The target is a Hint domain-containing protein from Shimia, and the binder is a nanobody; residues are numbered sequentially along each chain as shown.

Target sequence: MSLATNEQLPLDEFPDADCAEGNEFTGVWTIPGFLGKTKVMTSFGNLPIEALRLRDPVKTRSGHFRKVAWVDQLSLDRDFTFDVPDALPVQIGRGTLGPNFPLTDVCMSPEQIILPTKHGGKPVLARDLVGRPRIIRPFPRTFTYYLFHCGQPEDVLVDGMWCQTSP

Starting binder: QVQLVESGGGLVQAGGSLRLSCAASRSISDFSIMGWYRQAPGKQRELVADIASDGDTKYADSVKGRFTIARDNAKNTAYLQMNSLKPEDTAVYYCNASIGDEDFEVLWGQGTQVTVSS

In silico complex, binder last:
């Protein structure tokens, strides 16, 4: 039951075809990801995640570069986010998570896991940072989450933040 | 253990000035954001001003041009210069500071009362 463990919002649980009771949306958003201009450190320097390609070597927390094994994207609009407000992004303001990082404002899924810079620090969901200085929930009309992994769990450097990826 | 120590609050007449200070109780080199929030009775806590380690500042619209935030990174101390004070600036002012090295901790001060009389 691998789809059940993802807890993604399958379209058949929010069907256009089932208009009875209409407004009872109870889905849970579980998908990580970043908006497309978010920078990922590679051996070529920082690249926007929307430009990331299979086999691109991304910097990992172990110090090794690992090749991208998989990429995907998911575009959302206001019709969806009115029904699934948990899908809306979290904006992490520049400089909020440490001196000089992130270097710019970064938007990500509330389900994206961020790691503290100190070893042994507790991983944090982006949703759990909302309400801290410069960390908010914007309400864009449309947006696209970009996802990738390296074929195994890796922590990657995203605009100065260590962020978890996994297959 | 790191604590924030606030000073400079008090009672002042309208049109007057106060300077608030917020310092860590021990020297640390790695604060990211330092800032001030305020809360008046019956209202939600609101941002007044904050400043990042690179000097980037953010102000609430209601205080722009009257308040100035500054930061001494060597001492991990933020200062809020409040000029042209108005009765509506009356509130408890809270300092905060962000430390991003273990668990993205945010430290809060206990608050200092600022009262502006007409």
């Amino acid at each position: 039951m691998s789809l059940a463990t993802n807890e993604q919002l399958p379209l058949d649980e929010f069907p256009d075809a089932d208009c009875a009771e209409g407004n009872e949306f109870t889905g849970v958003w579980t998908i990580p990801g970043f908006l497309g201009k978010t920078k990922v450190m590679t051996s070529f320097g920082n690249l926007p995640i929307e430009a990331l390609r299979l086999r691109d070597p991304v910097k990992t927390r172990s110090g090794h570069f690992r090749k991208v094994a998989w990429v995907d994207q998911l575009s959302l609009d206001r019709d969806f986010t009115f029904d699934v407000p948990d899908a809306l992004p979290v904006q992490i303001g520049r400089g909020t998570l440490g001196p000089n990082f992130p270097l710019t404002d970064v938007c990500m899924s509330p389900e994206q896991i961020i790691l503290p810079t100190k070893h042994g620090g507790k991983p944090v969901l982006a949703r759990d940072l909302v309400g801290r200085p410069r960390i908010i929930r914007p309400f864009p009309r449309t947006f696209t989450y970009y996802l990738f992994h390296c074929g195994q769990p890796e922590d990657v450097l995203v605009d100065g933040m260590w962020c978890q990826t996994s297959p | 253990q790191v604590q924030l120590v606030e000073s400079g609050g008090g009672l002042v007449q309208a049109g007057g000035s106060l300077r608030l200070s917020c310092a860590a109780s021990r020297s640390i080199s790695d604060f990211s954001i330092m800032g001030w929030y305020r809360q008046a009775p019956g209202k939600q806590r609101e941002l007044v001003a904050d400043i990042a380690s690179d000097g980037d500042t953010k102000y609430a619209d209601s205080v722009k041009g009257r308040f100035t935030i500054a930061r001494d990174n060597a001492k991990n101390t933020a200062y809020l210069q409040m000029n042209s004070l108005k009765p509506e600036d009356t509130a408890v002012y809270y300092c905060n500071a962000s430390i991003g090295d273990e668990d993205f901790e945010v430290l809060w001060g206990q608050g200092t009362q600022v009262t502006v009389s007409s």

Every structure and every verdict on binding here is computed, not measured.

In a hypothetical where the starting binder acquires A52I, in its second binding loop (CDR2), which direction would binding move? Upward, most likely, by a plain margin in the prediction. A52 makes only marginal contact with the target's R134. I52 reaches further, resting against R94, G95 and R134 of the target. Elsewhere, the binder's G100 gains a backbone-to-backbone hydrogen bond with the target's T117. A likely reason is size: the larger greasy side chain covers more of the target than a single methyl can. A52I is carried forward and becomes the incumbent.

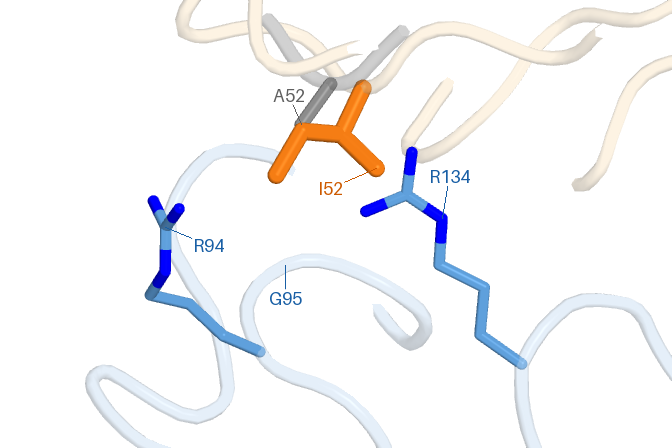
Close-up of A52I, with the old side chain in gray, the new one in orange and the target's R94, G95 and R134 in blue. Throughout, dashed lines are the polar contacts of just the one model drawn; the text goes by what most predictions agree on, which may be fewer bonds.

True or false: I52T would boost the binder's affinity for the target. False; predicted affinity goes down. I52 lies against R94, G95 and R134 of the target, while T52 has only slight contact with the same three. The binder's S32 and S53 also lose their contacts with the target's T96 and P99, and the G100 hydrogen bond to T117 disappears. Threonine is smaller and more polar than isoleucine, which probably leaves this patch less well covered. The incumbent keeps I52.

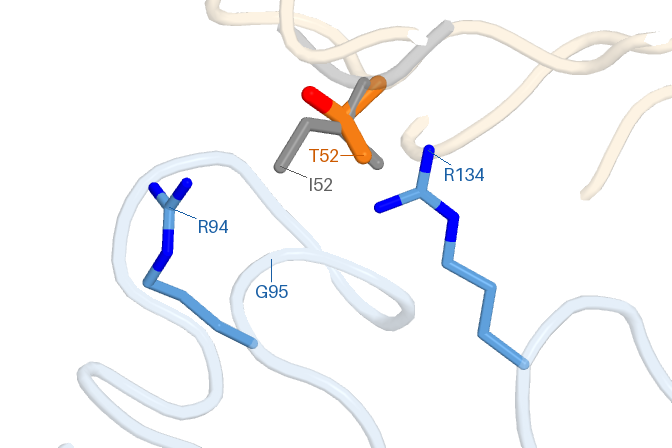
Close-up of I52T beside the target's R94, G95 and R134.

What verdict would you give I52Q for binding the target? Unfavourable; the model expects binding to go down. Q52 has something to offer, since its side chain forms hydrogen bonds with the backbone of the target's R94 and with R134. In exchange, the contact that I52 made with R94 and G95 goes, and only the packing against R134 remains. The same losses at S32, S53 and G100 seen with threonine appear again. The inference is that greasy contact counts for more at position 52 than added polar bonds do. I52 stays.

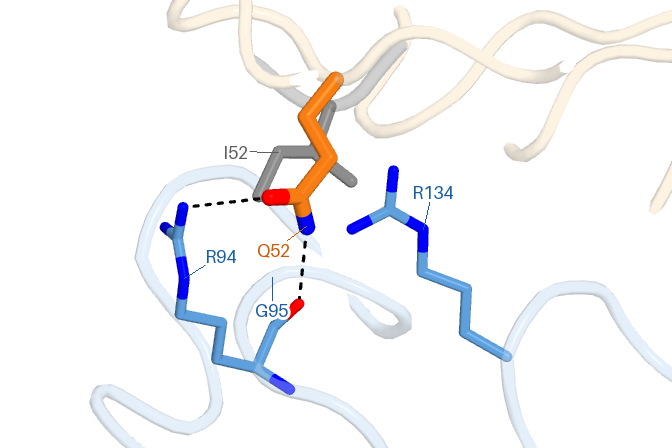
Close-up of I52Q, showing the target's R94, G95 and R134.

Which direction does binding move with E102F, in the third binding loop (CDR3)? Nowhere; it stays flat in the prediction. E102 forms a salt bridge with the target's K118 and a backbone-to-backbone hydrogen bond with K122. F102 gives up both, but spreads over K118, G120 and G121. The backbone hydrogen bonds from the binder's G100 to T117 and from D101 to K118 vanish as well. Perhaps the broad contact of the aromatic ring makes up for the lost charge pairing. With no gain to show, the mutation is not kept, and E102 remains in the incumbent.

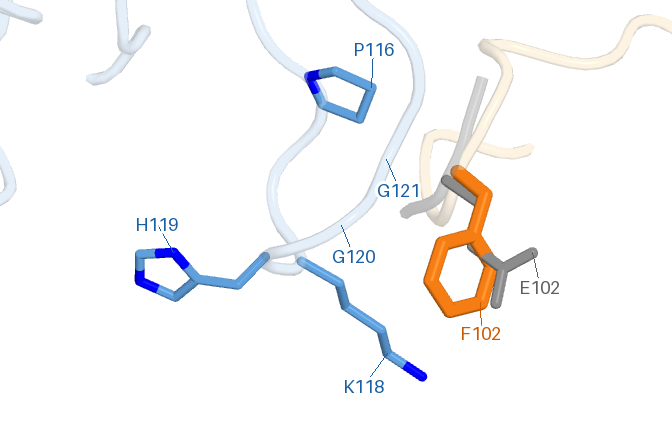
Close-up of E102F, with the target's P116, K118, H119, G120 and G121 drawn.

In a hypothetical where the incumbent acquires S53G, in CDR2, which direction would binding move? Probably nowhere; the prediction stays level. S53 sits against the target's P99, and G53, with no side chain, has no lasting contact with the target at all. Losing that touch costs nothing noticeable in the model, which suggests the serine side chain contributes little. S53 stays in the incumbent, though this round gives no strong reason to prefer it.

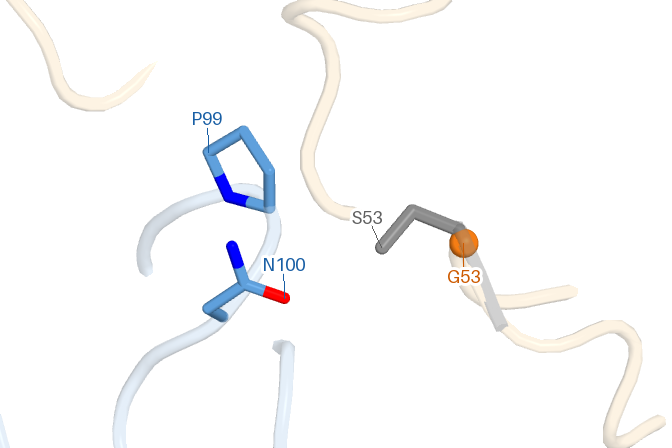
Close-up of S53G near the target's P99 and N100.

True or false: D56Y, also in CDR2, would boost the binder's affinity for the target. False; predicted affinity goes down, and by a large margin. D56 forms salt bridges with two target arginines, R94 and R134, and its backbone hydrogen-bonds to R134. Y56 still lies against both arginines, but the salt bridges and that hydrogen bond are gone. Three backbone hydrogen bonds in CDR3, from G100, D101 and E102, are lost too. The simplest inference is that a neutral ring cannot replace a negative charge facing two positive ones. The incumbent keeps D56.

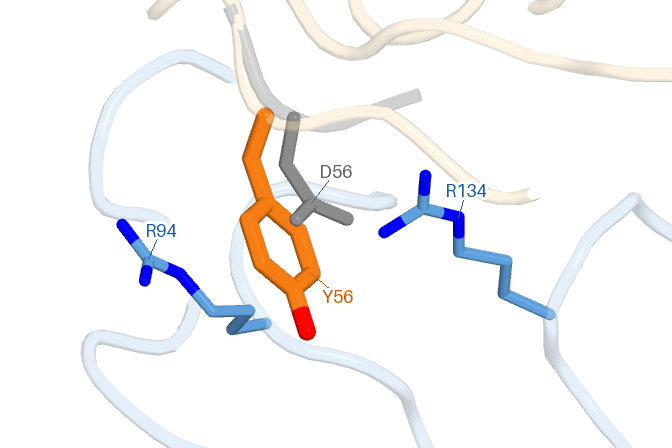
Close-up of D56Y facing the target's R94 and R134.

What verdict would you give S32F, in the first binding loop (CDR1), for binding the target? Unfavourable; binding is predicted to go down sharply. The side chain of S32 hydrogen-bonds to the backbone of the target's T96 and touches T96, L97 and G98. F32 drops the hydrogen bond and shifts its contact to L97, G98 and P99. The binder's S53 loses its contact with P99, and the backbone hydrogen bonds of G100 and D101 go as well. Phenylalanine is far larger than serine, and its bulk may be hard to accommodate here. S32 is retained.

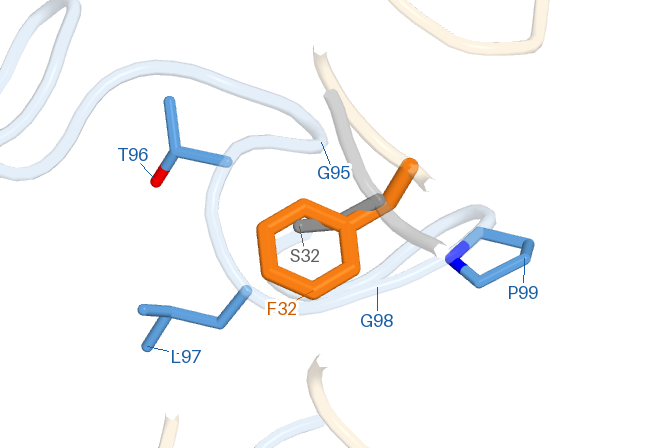
Close-up of S32F against the target's G95, T96, L97, G98 and P99.

Which direction does binding move with D54Y, in CDR2? Downward, according to the prediction. D54 forms a salt bridge with the target's R94. Y54 rests against R94 and N100 and adds a hydrogen bond to N100, so by simple tally it touches more of the target than before. The salt bridge is gone, however, as is the G100 hydrogen bond to T117. The likely cost is the negative charge, which the new contacts do not seem to repay. D54 stays in the incumbent.

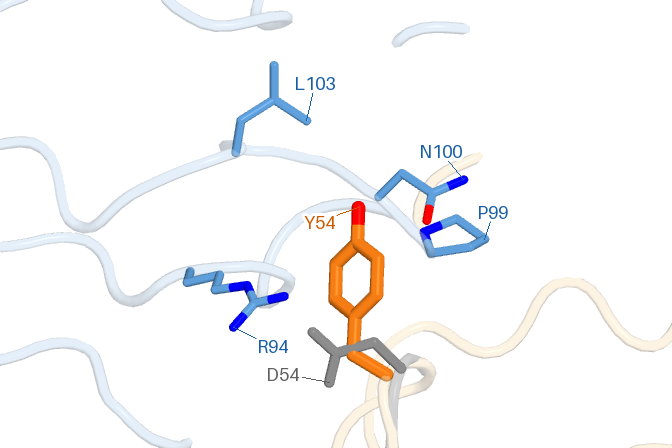
Close-up of D54Y with the target's R94, P99, N100 and L103.

In a hypothetical where the incumbent acquires D50L, at the start of CDR2, which direction would binding move? Downward, most likely, and by a lot. D50 forms a salt bridge with the target's R134. With L50, the model does not settle on a trustworthy placement of the binder, so there are no new contacts worth reading. Leucine carries no charge to pair with the arginine, and that is probably part of the trouble. The incumbent keeps D50.

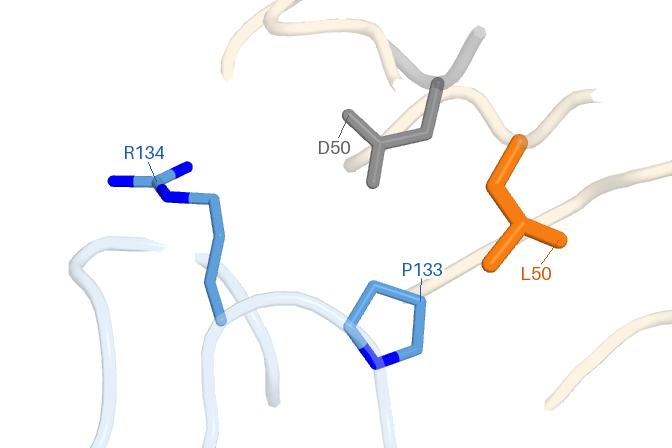
Close-up of D50L near the target's P133 and R134.

True or false: T57Y, in CDR2, would boost the binder's affinity for the target. False; affinity is predicted to go down. The contacts offer little help in seeing why. T57 grazes the target's R134, and so does Y57, despite its much larger side chain. Elsewhere, the binder's F104 even picks up a contact with the target's F101. Nothing here accounts for the drop, so it is best left unexplained. T57 stays.

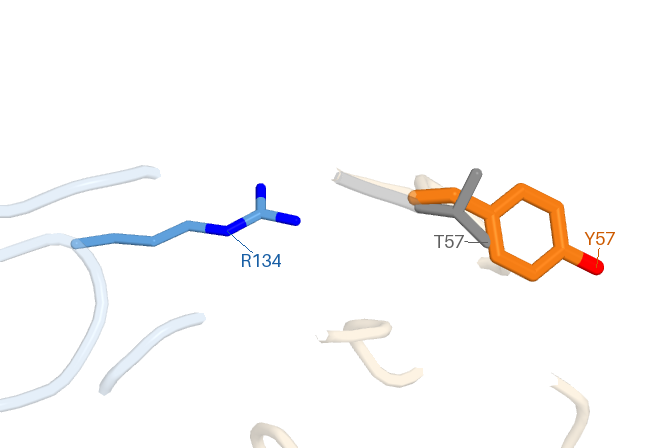
Close-up of T57Y by the target's R134, with the old binder laid onto the new pose.

What verdict would you give S98L, in CDR3, for binding the target? Favourable; the model has binding going up. S98 has only marginal contact with the target's T96 and P133, whereas L98 lies firmly against T96 and R132. The binder's I33 gains contact with T96, and F104 with F101. There are losses too: S32 no longer packs against T96, S53 leaves P99, and the G100 hydrogen bond to T117 breaks. A larger, greasier side chain probably makes better use of this spot than serine does. S98L joins A52I in the incumbent.

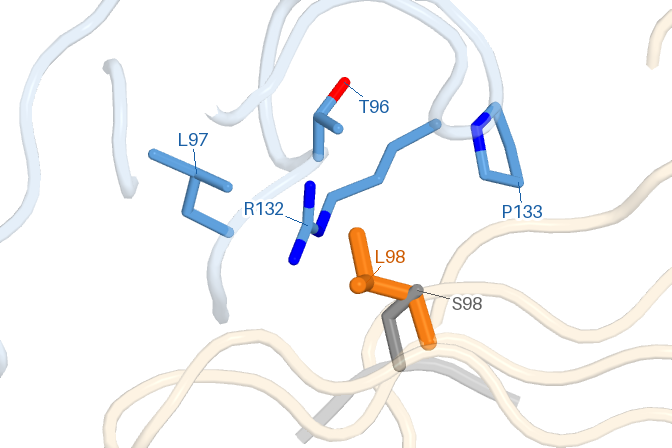
Close-up of S98L among the target's T96, L97, R132 and P133.

Which direction does binding move with S32E, in CDR1? Downward, and the predicted fall is large. S32 hydrogen-bonds to the backbone of the target's T96 and touches L97. E32 loses that bond and lies against L97 and G98 instead. The binder's I33 loses its contact with T96, and E102 its packing on K118, while D50 gains some packing on R134. Glutamate, like the phenylalanine tried here earlier, is much bigger than serine, so size is again a reasonable suspect. The incumbent keeps S32.

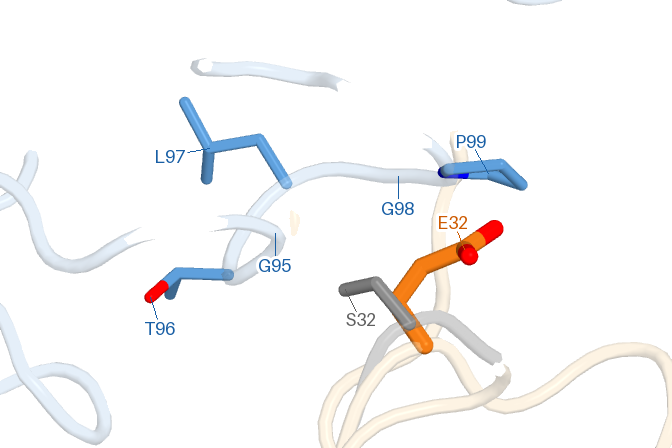
Close-up of S32E next to the target's G95, T96, L97, G98 and P99.

In a hypothetical where the incumbent acquires L98F, in CDR3, which direction would binding move? Downward, most likely. L98 touches the target's T96 and R132. F98 touches both of those plus L97 and P133, and the binder's D101 gains contact with T117. Against that, F104 loses its contact with F101. On balance the contacts look richer, so they do not explain the predicted drop. L98 stays.

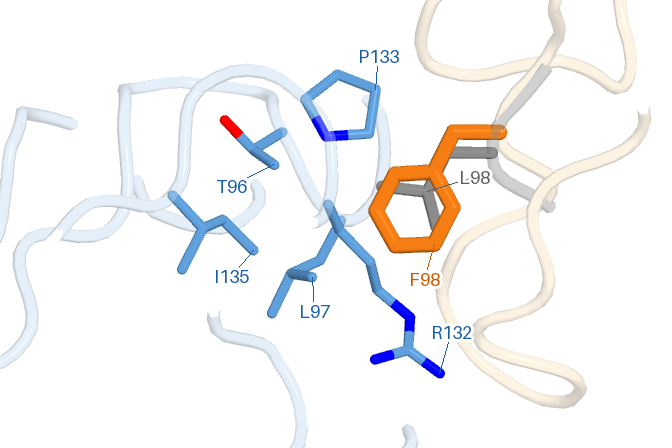
Close-up of L98F with the target's T96, L97, R132, P133 and I135.

True or false: V106W, near the end of CDR3, would boost the binder's affinity for the target. False; the prediction has affinity going down. V106 lies against the target's R132, and W106 covers both R132 and P133. The binder's I52, L98 and F104 each gain a contact as well, with G95, L97 and I114 respectively, though F104 loses L129. Again, more contact comes with a worse prediction, and the contacts do not say why. V106 is kept.

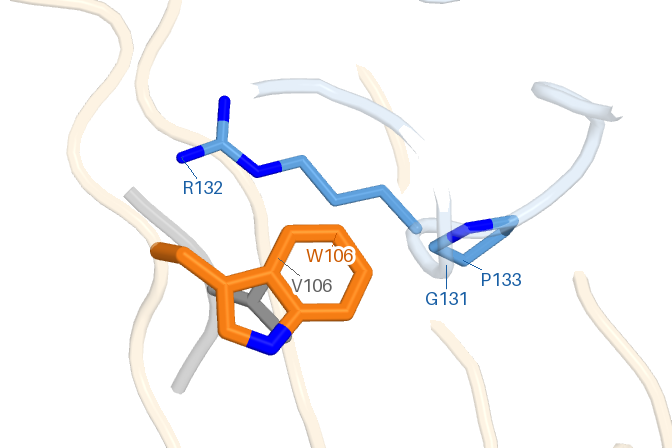
Close-up of V106W over the target's G131, R132 and P133.

What verdict would you give S32G, in CDR1, for binding the target? Favourable; binding is predicted to go up by a large margin. This happens even though the serine's hydrogen bond to the backbone of T96 is lost, and G32 only skims G95, T96, L97 and G98. Next door, the binder's I33 gains a backbone-to-backbone hydrogen bond with T96. I52 picks up G95 but lets go of R134, and the binder's R26 ends up near the target's K118, a pairing of like charges that should not help. The small size of glycine may suit this tight spot, though the contacts alone hardly account for so large a gain. S32G becomes part of the incumbent.

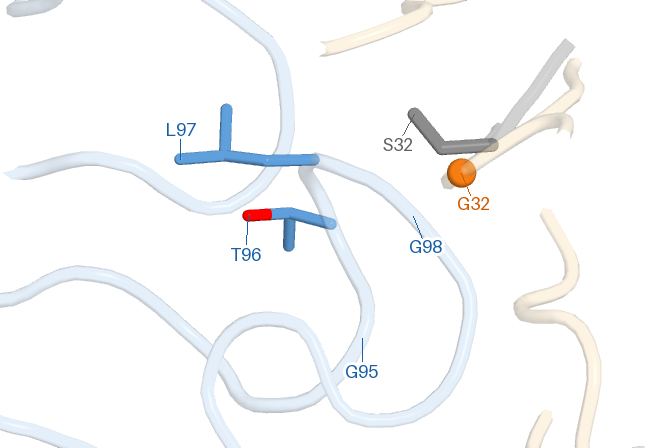
Close-up of S32G at the target's G95, T96, L97 and G98.

That incumbent is the overall best, carrying S32G/A52I/S98L, and it is predicted to bind far better than the starting binder.

Final binder: QVQLVESGGGLVQAGGSLRLSCAASRSISDFGIMGWYRQAPGKQRELVADIISDGDTKYADSVKGRFTIARDNAKNTAYLQMNSLKPEDTAVYYCNALIGDEDFEVLWGQGTQVTVSS

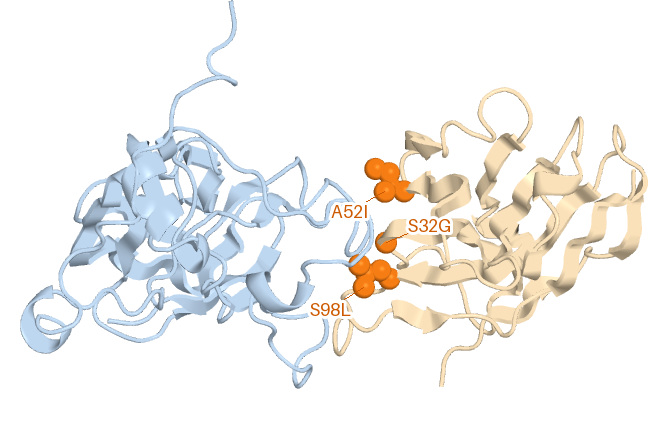
The whole final complex, with the target in pale blue, the binder in pale orange and the side chains that differ from the start as orange spheres.

What does this target want from a binder? The predictions favor negative charge in CDR2, facing the target's R94 and R134. D50, D54 and D56 all form salt bridges there, and each neutral replacement tried was predicted to be worse. Between them, position 52 favors a greasy, branched side chain: isoleucine outranks alanine, threonine and glutamine.

In CDR1, position 32 favors the smallest residue. Glycine outranks serine, while phenylalanine and glutamate fall far behind, so bulk is best avoided there. In CDR3, position 98 favors leucine over both serine and phenylalanine, which points to a greasy side chain of middling size. Valine at 106 is preferred to tryptophan, and threonine at 57 to tyrosine, for reasons the contacts leave open.

Some positions look tolerant. S53 can become glycine, and E102 phenylalanine, with little predicted change. F104 makes the broadest greasy contact of the final interface, reaching L97, F101, I114, L115, P116, V124 and L129, and D101 pairs with K118; neither was varied, so their importance is only inferred. The broader caution is that extra contacts, or even extra hydrogen bonds, did not reliably bring a better prediction.